# Reshaping a minibinder's interface with a TonB domain protein

The target is a TonB C-terminal domain-containing protein from Odoribacteraceae. Its site consists of several β-strands and the loops and helical surface beside them.

Target sequence: MITKRKKKLKMKWDWCIPFFSMLGILLFTTCLQAAESRGGDRDSVKFMVKGTVVDKSGQPLEGVSIFVTKSDKRIFTGKDGKFSLMVNKGARLVIYLQGKVTKEVRADVKKEMRVVMLNEMYMEERMPYLLGEDVMQYVVRNIKYPKDALEMKVQGKVFVQFIVEKDGSLSNVRVIRPVYPSLDEEACRVIRGMSQWSPGIQKGKPVRVSYTLPINFSLR

Starting minibinder, 67 residues: MKKEEVPIFYSFNMFPKGFVKSEKEAKEVLELTIEGLKKQGYKPLKPIKKKIGKDEVTIYTLERDKQ

In silico complex, binder last:
Amino acid sequence: MITKRKKKLKMKWDWCIPFFSMLGILLFTTCLQAAESRGGDRDSVKFMVKGTVVDKSGQPLEGVSIFVTKSDKRIFTGKDGKFSLMVNKGARLVIYLQGKVTKEVRADVKKEMRVVMLNEMYMEERMPYLLGEDVMQYVVRNIKYPKDALEMKVQGKVFVQFIVEKDGSLSNVRVIRPVYPSLDEEACRVIRGMSQWSPGIQKGKPVRVSYTLPINFSLR
Amino acid sequence: MKKEEVPIFYSFNMFPKGFVKSEKEAKEVLELTIEGLKKQGYKPLKPIKKKIGKDEVTIYTLERDKQ
Repeated sequence: MITKRKKKLKMKWDWCIPFFSMLGILLFTTCLQAAESRGGDRDSVKFMVKGTVVDKSGQPLEGVSIFVTKSDKRIFTGKDGKFSLMVNKGARLVIYLQGKVTKEVRADVKKEMRVVMLNEMYMEERMPYLLGEDVMQYVVRNIKYPKDALEMKVQGKVFVQFIVEKDGSLSNVRVIRPVYPSLDEEACRVIRGMSQWSPGIQKGKPVRVSYTLPINFSLR
Repeated sequence: MKKEEVPIFYSFNMFPKGFVKSEKEAKEVLELTIEGLKKQGYKPLKPIKKKIGKDEVTIYTLERDKQ
């Protein structure tokens, strides 16, 4: 049984044909509004998850970043390697420390978690990557079509250049091929919201890397 | 005087899935990226080809004097 709905509603040409009926338009609009107003709010239940992060030898690791996937909130372990945070049911945790293999694990609400982090054996070269979420999924989830661009039916790809710094932060976010002011601004806003990257590696060391993403604004 | 470098790792397969549809578009992104860095005072060095995992990657490094 197929239970998942597509996240985007796409208008099809067959839909346009019934559009000539005034009664059909009213009924359809009412159904859409009712469906949207019944969105679930069951995700407000939170659970305390606790754990300890240690190295291969069992020593606690301080300064380990822990956050829920698709969230920009994070906490850090103290000198005892311990963490605790409130999470929704089914949450996945990203556990990151520079120089260690990043872990993504399901939060265990029933018992204290023990996380062992292994030293990352860097390849000589590695591209930076977004922690905890695929970049396309992040963009799709966060991008909003600006109202003025939507009304003017402006479409296109905005090319945004930025630098992933040695610490994984982003800098020098700029549009290198503009399309329309509000689209350009929205693309930059979304890019700047990506604050949790693993840095690029060159010759075994973190380096600054220039990265450019085409951000597509399409009305279909 | 210290210099700062910034590499661009180029391969069609290194773009996040769904962002480019063709090798031609990937090359356009690369060219725009290089030109954007040149406008920021960076100068390109000779590119280097390396294998990273399964992929053959061309690394375009640009440099400028540190501010």

All structures here are computed, and each change's effect is inferred from a model's assessment of the interface rather than measured.

The binder's first strand pairs with target Ser210, the following loop reaches a hydrophobic patch around target Val135, and its helix lies across target Phe159, Gln161 and Thr212. Residues numbered above 100 are the target's, and lower numbers are the binder's unless stated otherwise. Each step modifies the parent sequence, the best design so far, and is judged against it.

## The helix and its surroundings

Step 1, Thr33Ala + Gln40Glu, is predicted to stabilize the complex. Ala33 gives up threonine's hydrogen bond to Thr212 but rests against that residue and keeps the backbone hydrogen bond to Gln161. Further along the helix, Glu40 trades a hydrogen bond to Asn172 for a salt bridge with Arg174, which also gains a bond to the backbone of Gly36. The charge pairing may help, though the two changes cannot be credited separately. Both enter the parent sequence.

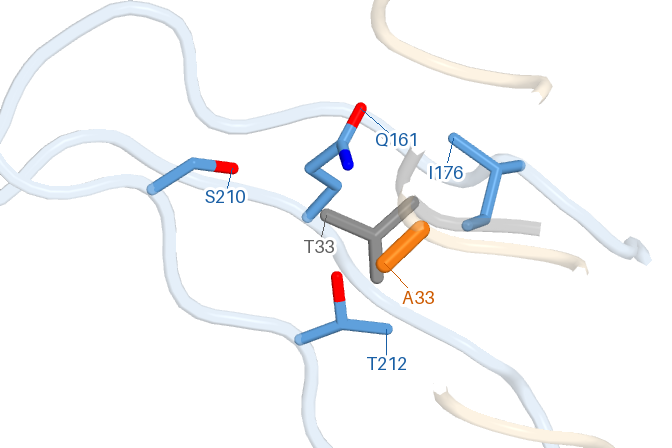
Thr33Ala near target Gln161 and Thr212, with the old side chain gray, the new one orange and target residues blue. In every panel, a dashed line is a polar contact in that particular model; some don't hold up in repeat predictions, and the text doesn't count them.

In step 2, Ala33Leu + Ile59Asp is predicted to destabilize the complex greatly. Leucine adds contacts with Gln161 and Ile176, but the binder shifts and Phe19 leaves Val135 and Val139. On the third strand, Asp59 loses isoleucine's faint contacts with Glu125 and Gln202. Bulk beneath the helix or a negative charge near Glu125 could be responsible, and neither change is kept.

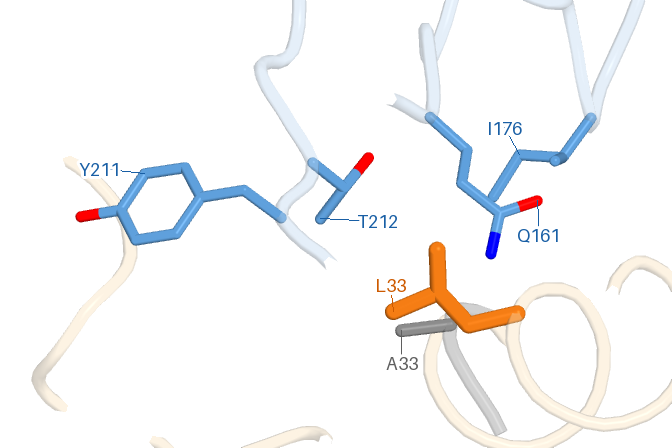
Ala33Leu among target Gln161, Ile176 and Thr212.

Step 3 combines Phe19Tyr + Ala33Ile and is predicted to destabilize the complex. Tyr19 gains contacts with Lys157 and Asn216 but loses Val135 and Val139, suggesting that its hydroxyl suits the nonpolar patch poorly. The branched Ile33 reaches Ile176 while losing the backbone bond to Gln161. The binder moves, the salt bridge from Glu25 to Lys157 breaks, and the parent sequence is retained.

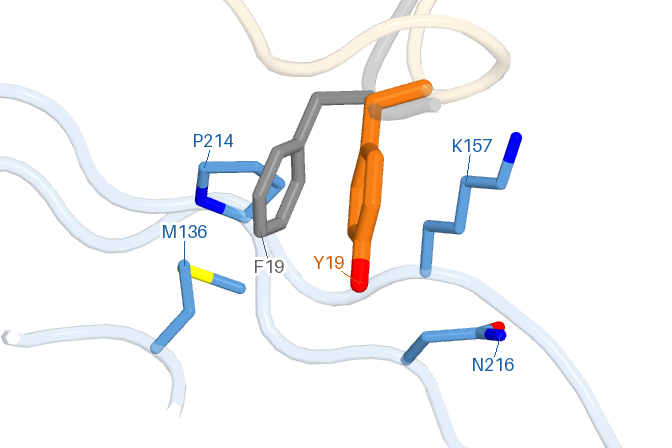
Phe19Tyr near target Met136, Lys157, Pro214 and Asn216, with the old binder overlaid on the new pose.

A large destabilization is predicted for step 4, Phe9Trp + Ala33Tyr. On the first strand, Trp9 keeps Met127 and Val209 and exchanges Gln202 for Val207. Tyr33 hydrogen-bonds to Gln161 and Ser210, yet the binder is displaced and Val6 loses Val209 and Ser210. Both changes are dropped. Every bulky replacement at 33 has now accompanied a shift, which suggests limited room there, although none was made alone.

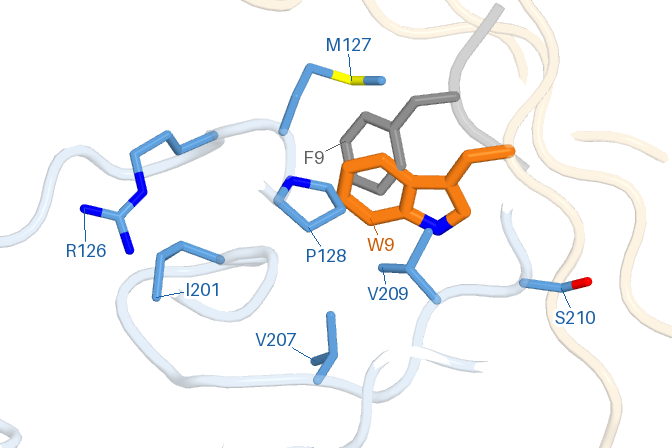
Phe9Trp beside target Met127, Val207 and Val209.

## The loop and the start of the helix

Step 5, Met14Tyr + Lys24Glu + Ile52Lys, leaves predicted stability about the same. Tyr14 lies against Met127 as methionine does, and position 24 has no lasting target contact with either charge. On the second strand, Lys52 replaces packing against Glu125 with a hydrogen bond to its backbone, apparently an even trade. The parent sequence stands.

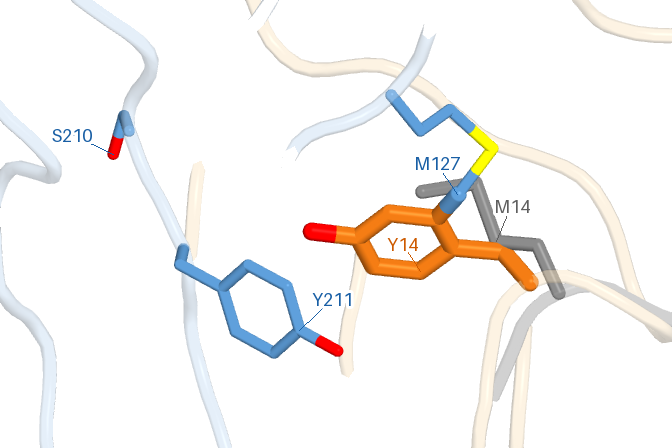
Met14Tyr with target Met127, Ser210 and Tyr211.

Phe19Tyr + Glu28Asp + Leu32Met, step 6, is predicted to destabilize the complex. Tyr19 again lets go of Val135 and Val139. In the helix, the shorter Asp28 loses the salt bridge to Arg177, while Met32 keeps Arg177 but loses Phe159. Reduced hydrophobic packing is a plausible cause, and the changes are set aside.

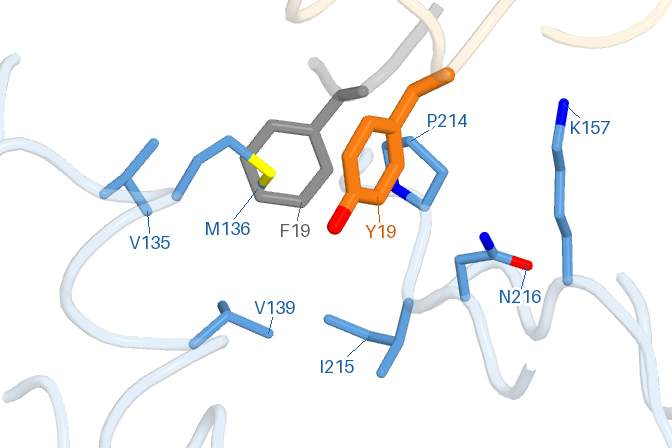
Phe19Tyr with target Val135, Met136, Val139, Lys157 and Pro214.

For step 7, Phe15Leu + Glu28Asp, the prediction is essentially unchanged. Phe15 only grazes Thr212, and leucine finds no regular partner. Asp28 again lacks the bridge to Arg177, so that bridge appears dispensable, pointing to positions 19 or 32 for the previous loss. An exposed salt bridge often contributes little because water competes for both charges. Neither change is adopted.

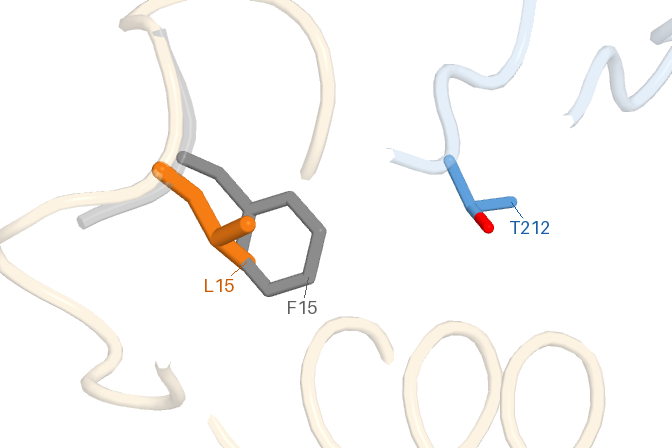
Phe15Leu beside target Thr212.

## The paired strand, helix and loop

Step 8, Pro7Arg + Pro16Ser, is predicted to stabilize the complex. Pro7 touches Val209 and pairs with the backbone of Ser210. Arg7 keeps that pairing and adds another with Arg208, while its side chain lies along Val207 and hydrogen-bonds to Gln202. Nearby, Glu5 gains a backbone bond to Arg208, and Val6 reaches Ile163 and Arg208.

Proline has no backbone NH to donate, so replacing it plausibly lets the strands pair more fully. In the loop, meanwhile, Ser16 loses proline's contacts with Val135 and Leu213. The strand is the likelier source of the gain, but both changes pass into the parent sequence.

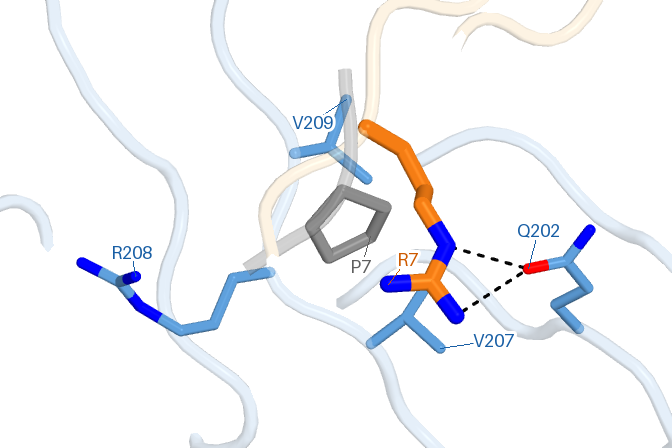
Pro7Arg alongside target Gln202, Val207, Arg208 and Val209.

Ala33Thr + Glu40Gln, in step 9, is predicted to be roughly neutral. Thr33 recovers its hydrogen bond to Thr212 and touches Ser210, while Gln40 exchanges the Arg174 salt bridge for hydrogen bonds to Gln161 and Asn172. Undoing step 1 thus has little effect here, suggesting that the pair's value depends on the rest of the interface. Ala33 and Glu40 stay.

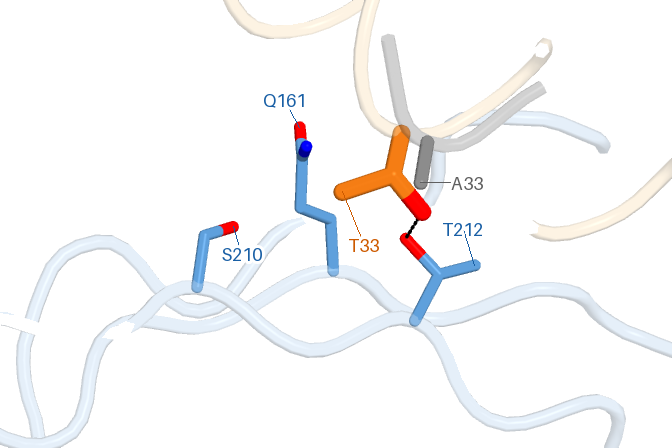
Ala33Thr facing target Gln161, Ser210 and Thr212.

Step 10, Phe9Leu + Phe15Tyr + Asp55Ser, makes little difference to predicted stability. Although the binder shifts, Leu9 retains Met127 and Val209, so an aromatic ring seems unnecessary there. Position 15 still only brushes Thr212, and position 55, on the third strand, has no persistent partner before or after. Nothing is carried forward.

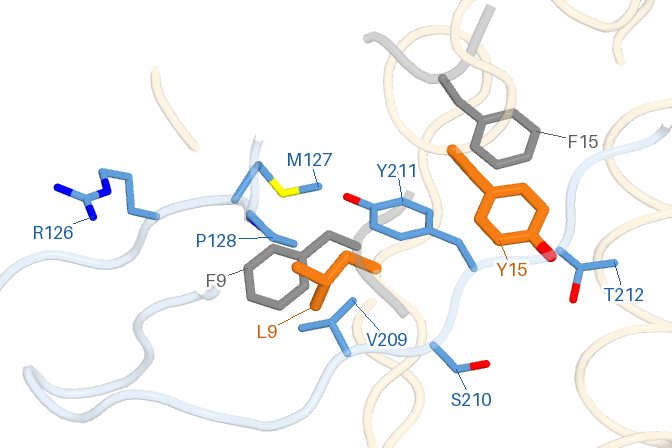
Phe9Leu and Phe15Tyr near target Met127, Val209 and Thr212.

With Met14Leu + Leu62Phe in step 11, the complex is predicted to be about as stable as before. Leu14 takes over methionine's contact with Met127, and neither residue at 62, on the third strand, engages the target steadily. Phe9 picks up Val207 without evident benefit, and the parent sequence is unchanged.

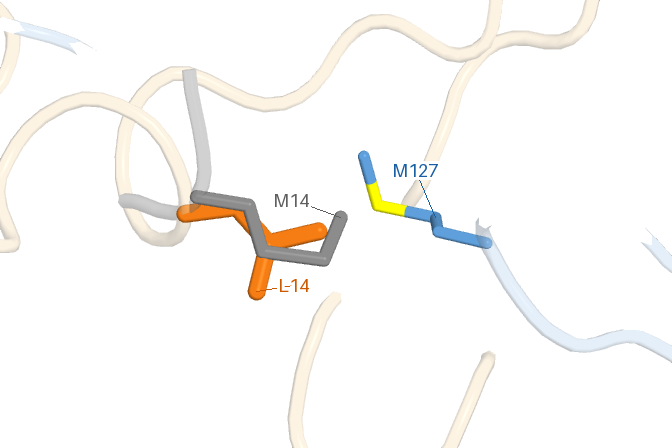
Met14Leu beside target Met127, with the old binder overlaid on the new pose.

Step 12, Met14Leu + Ser16Pro + Leu62Phe, is predicted to stabilize the complex. Leu14 and Phe62 behave as in step 11, but Pro16 nestles against Tyr211 and Leu213, where serine has no steady hold. Phe9 also gains Arg126 and Val207, and Val29 regains Phe159.

Only Ser16Pro separates this variant from step 11, so proline earns the credit in this background. Its ring probably supplies nonpolar contact while stiffening the loop. This also supports Arg7 as the useful change in step 8. All three changes join the parent sequence.

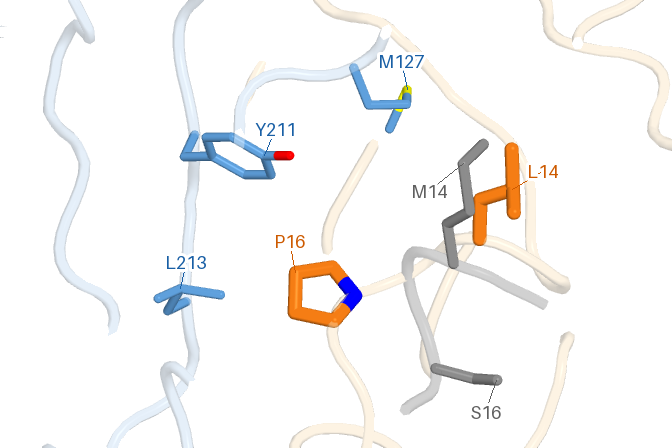
Met14Leu and Ser16Pro with target Met127, Tyr211 and Leu213.

## The hydrophobic patch and the strand edge

Destabilization is predicted for step 13, Phe19Tyr + Glu40Gln + Ile59Phe. As the binder shifts, Tyr19 keeps Pro214 but abandons Val135, Met136, Val139 and Leu213 for the target's Ile25 and Leu26, and Pro16 loses both its partners. Gln40 gives up the salt bridge to Arg174, while Phe59 adds contact with Glu125. The changes are discarded. Tyr19 is the recurring suspect, though it never appears alone.

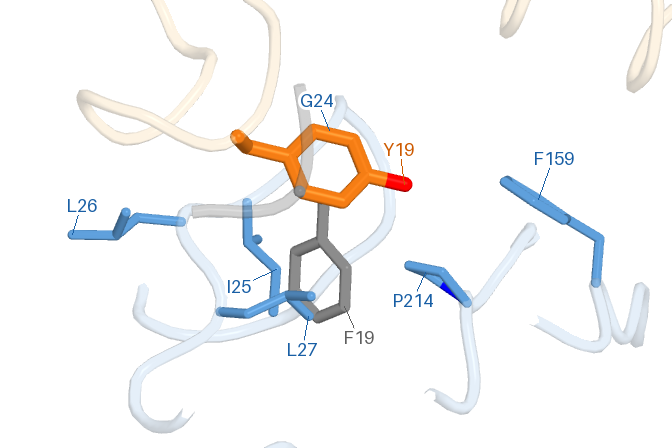
Phe19Tyr near target Ile25, Leu26 and Pro214, with the old binder overlaid on the new pose.

Step 14, Val6Glu + Tyr42Asp, is predicted to destabilize the complex severely. Val6 sits against Ile163, Arg208, Val209 and Ser210, whereas Glu6 merely skims Gln202 and Arg208. Just beyond the helix, Asp42 loses tyrosine's hydrogen bond to Arg208, and the binder adopts a different pose. The cost of burying a charge in valine's place may outweigh any attraction to Arg208. The parent sequence is kept.

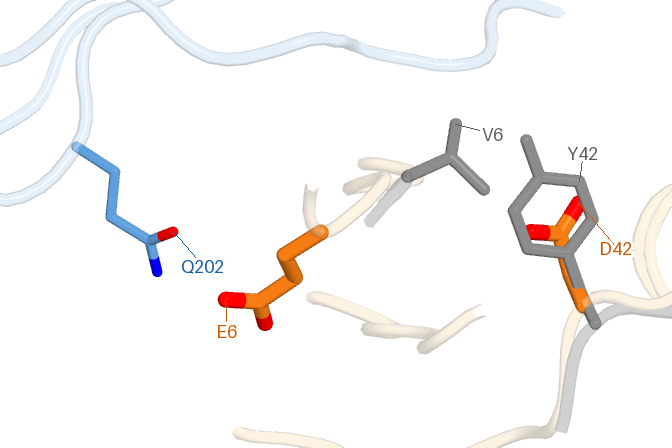
Val6Glu and Tyr42Asp with target Gln202, the old binder overlaid on the new pose.

In step 15, Arg7Trp + Leu14Tyr + Ala33Thr is predicted to destabilize the complex. Trp7 preserves the backbone pairing but loses the hydrogen bond to Gln202. Tyr14 adds bonds to Tyr211 and the Pro128 backbone, and Thr33 bonds to Thr212. However, the binder shifts, Phe9 loses Val207 and Val209, and Pro16 loses Tyr211. Since Tyr14 and Thr33 each appear in neutral variants, Trp7 or the combination may be responsible. None is retained.

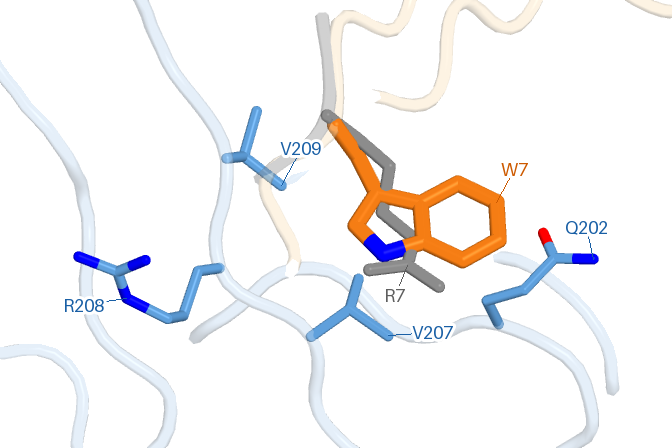
Arg7Trp alongside target Gln202, Val207, Arg208 and Val209.

## The whole interface

The best design comes from step 12 and is predicted to form a far more stable complex than the starting binder. It carries Pro7Arg + Met14Leu + Thr33Ala + Gln40Glu + Leu62Phe.

Final sequence: MKKEEVRIFYSFNLFPKGFVKSEKEAKEVLELAIEGLKKEGYKPLKPIKKKIGKDEVTIYTFERDKQ

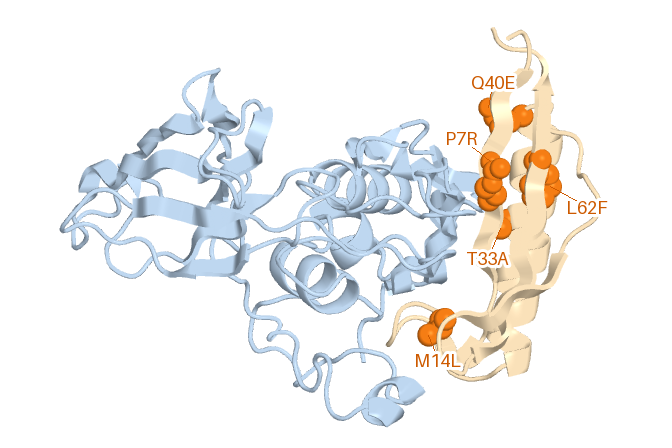
The final complex, with the target pale blue, the binder pale orange and side chains that differ from the start as orange spheres.

The predictions favor a binder strand paired with target Arg208 and Ser210, with valine at 6, arginine at 7 and a hydrophobic residue such as phenylalanine or leucine at 9. In the loop, they favor Pro16 against Tyr211 and Leu213, and Phe19 on the patch around Val135. Positions 14 and 15 appear more tolerant.

On the helix, they favor a small residue at 33, alanine or in some settings threonine, and glutamate at 40 facing Arg174, though glutamine can serve alongside Thr33. The choices to avoid, each seen only with other changes, are bulk at 33, tyrosine at 19, tryptophan at 7 or 9, and acidic residues at 6 and 42.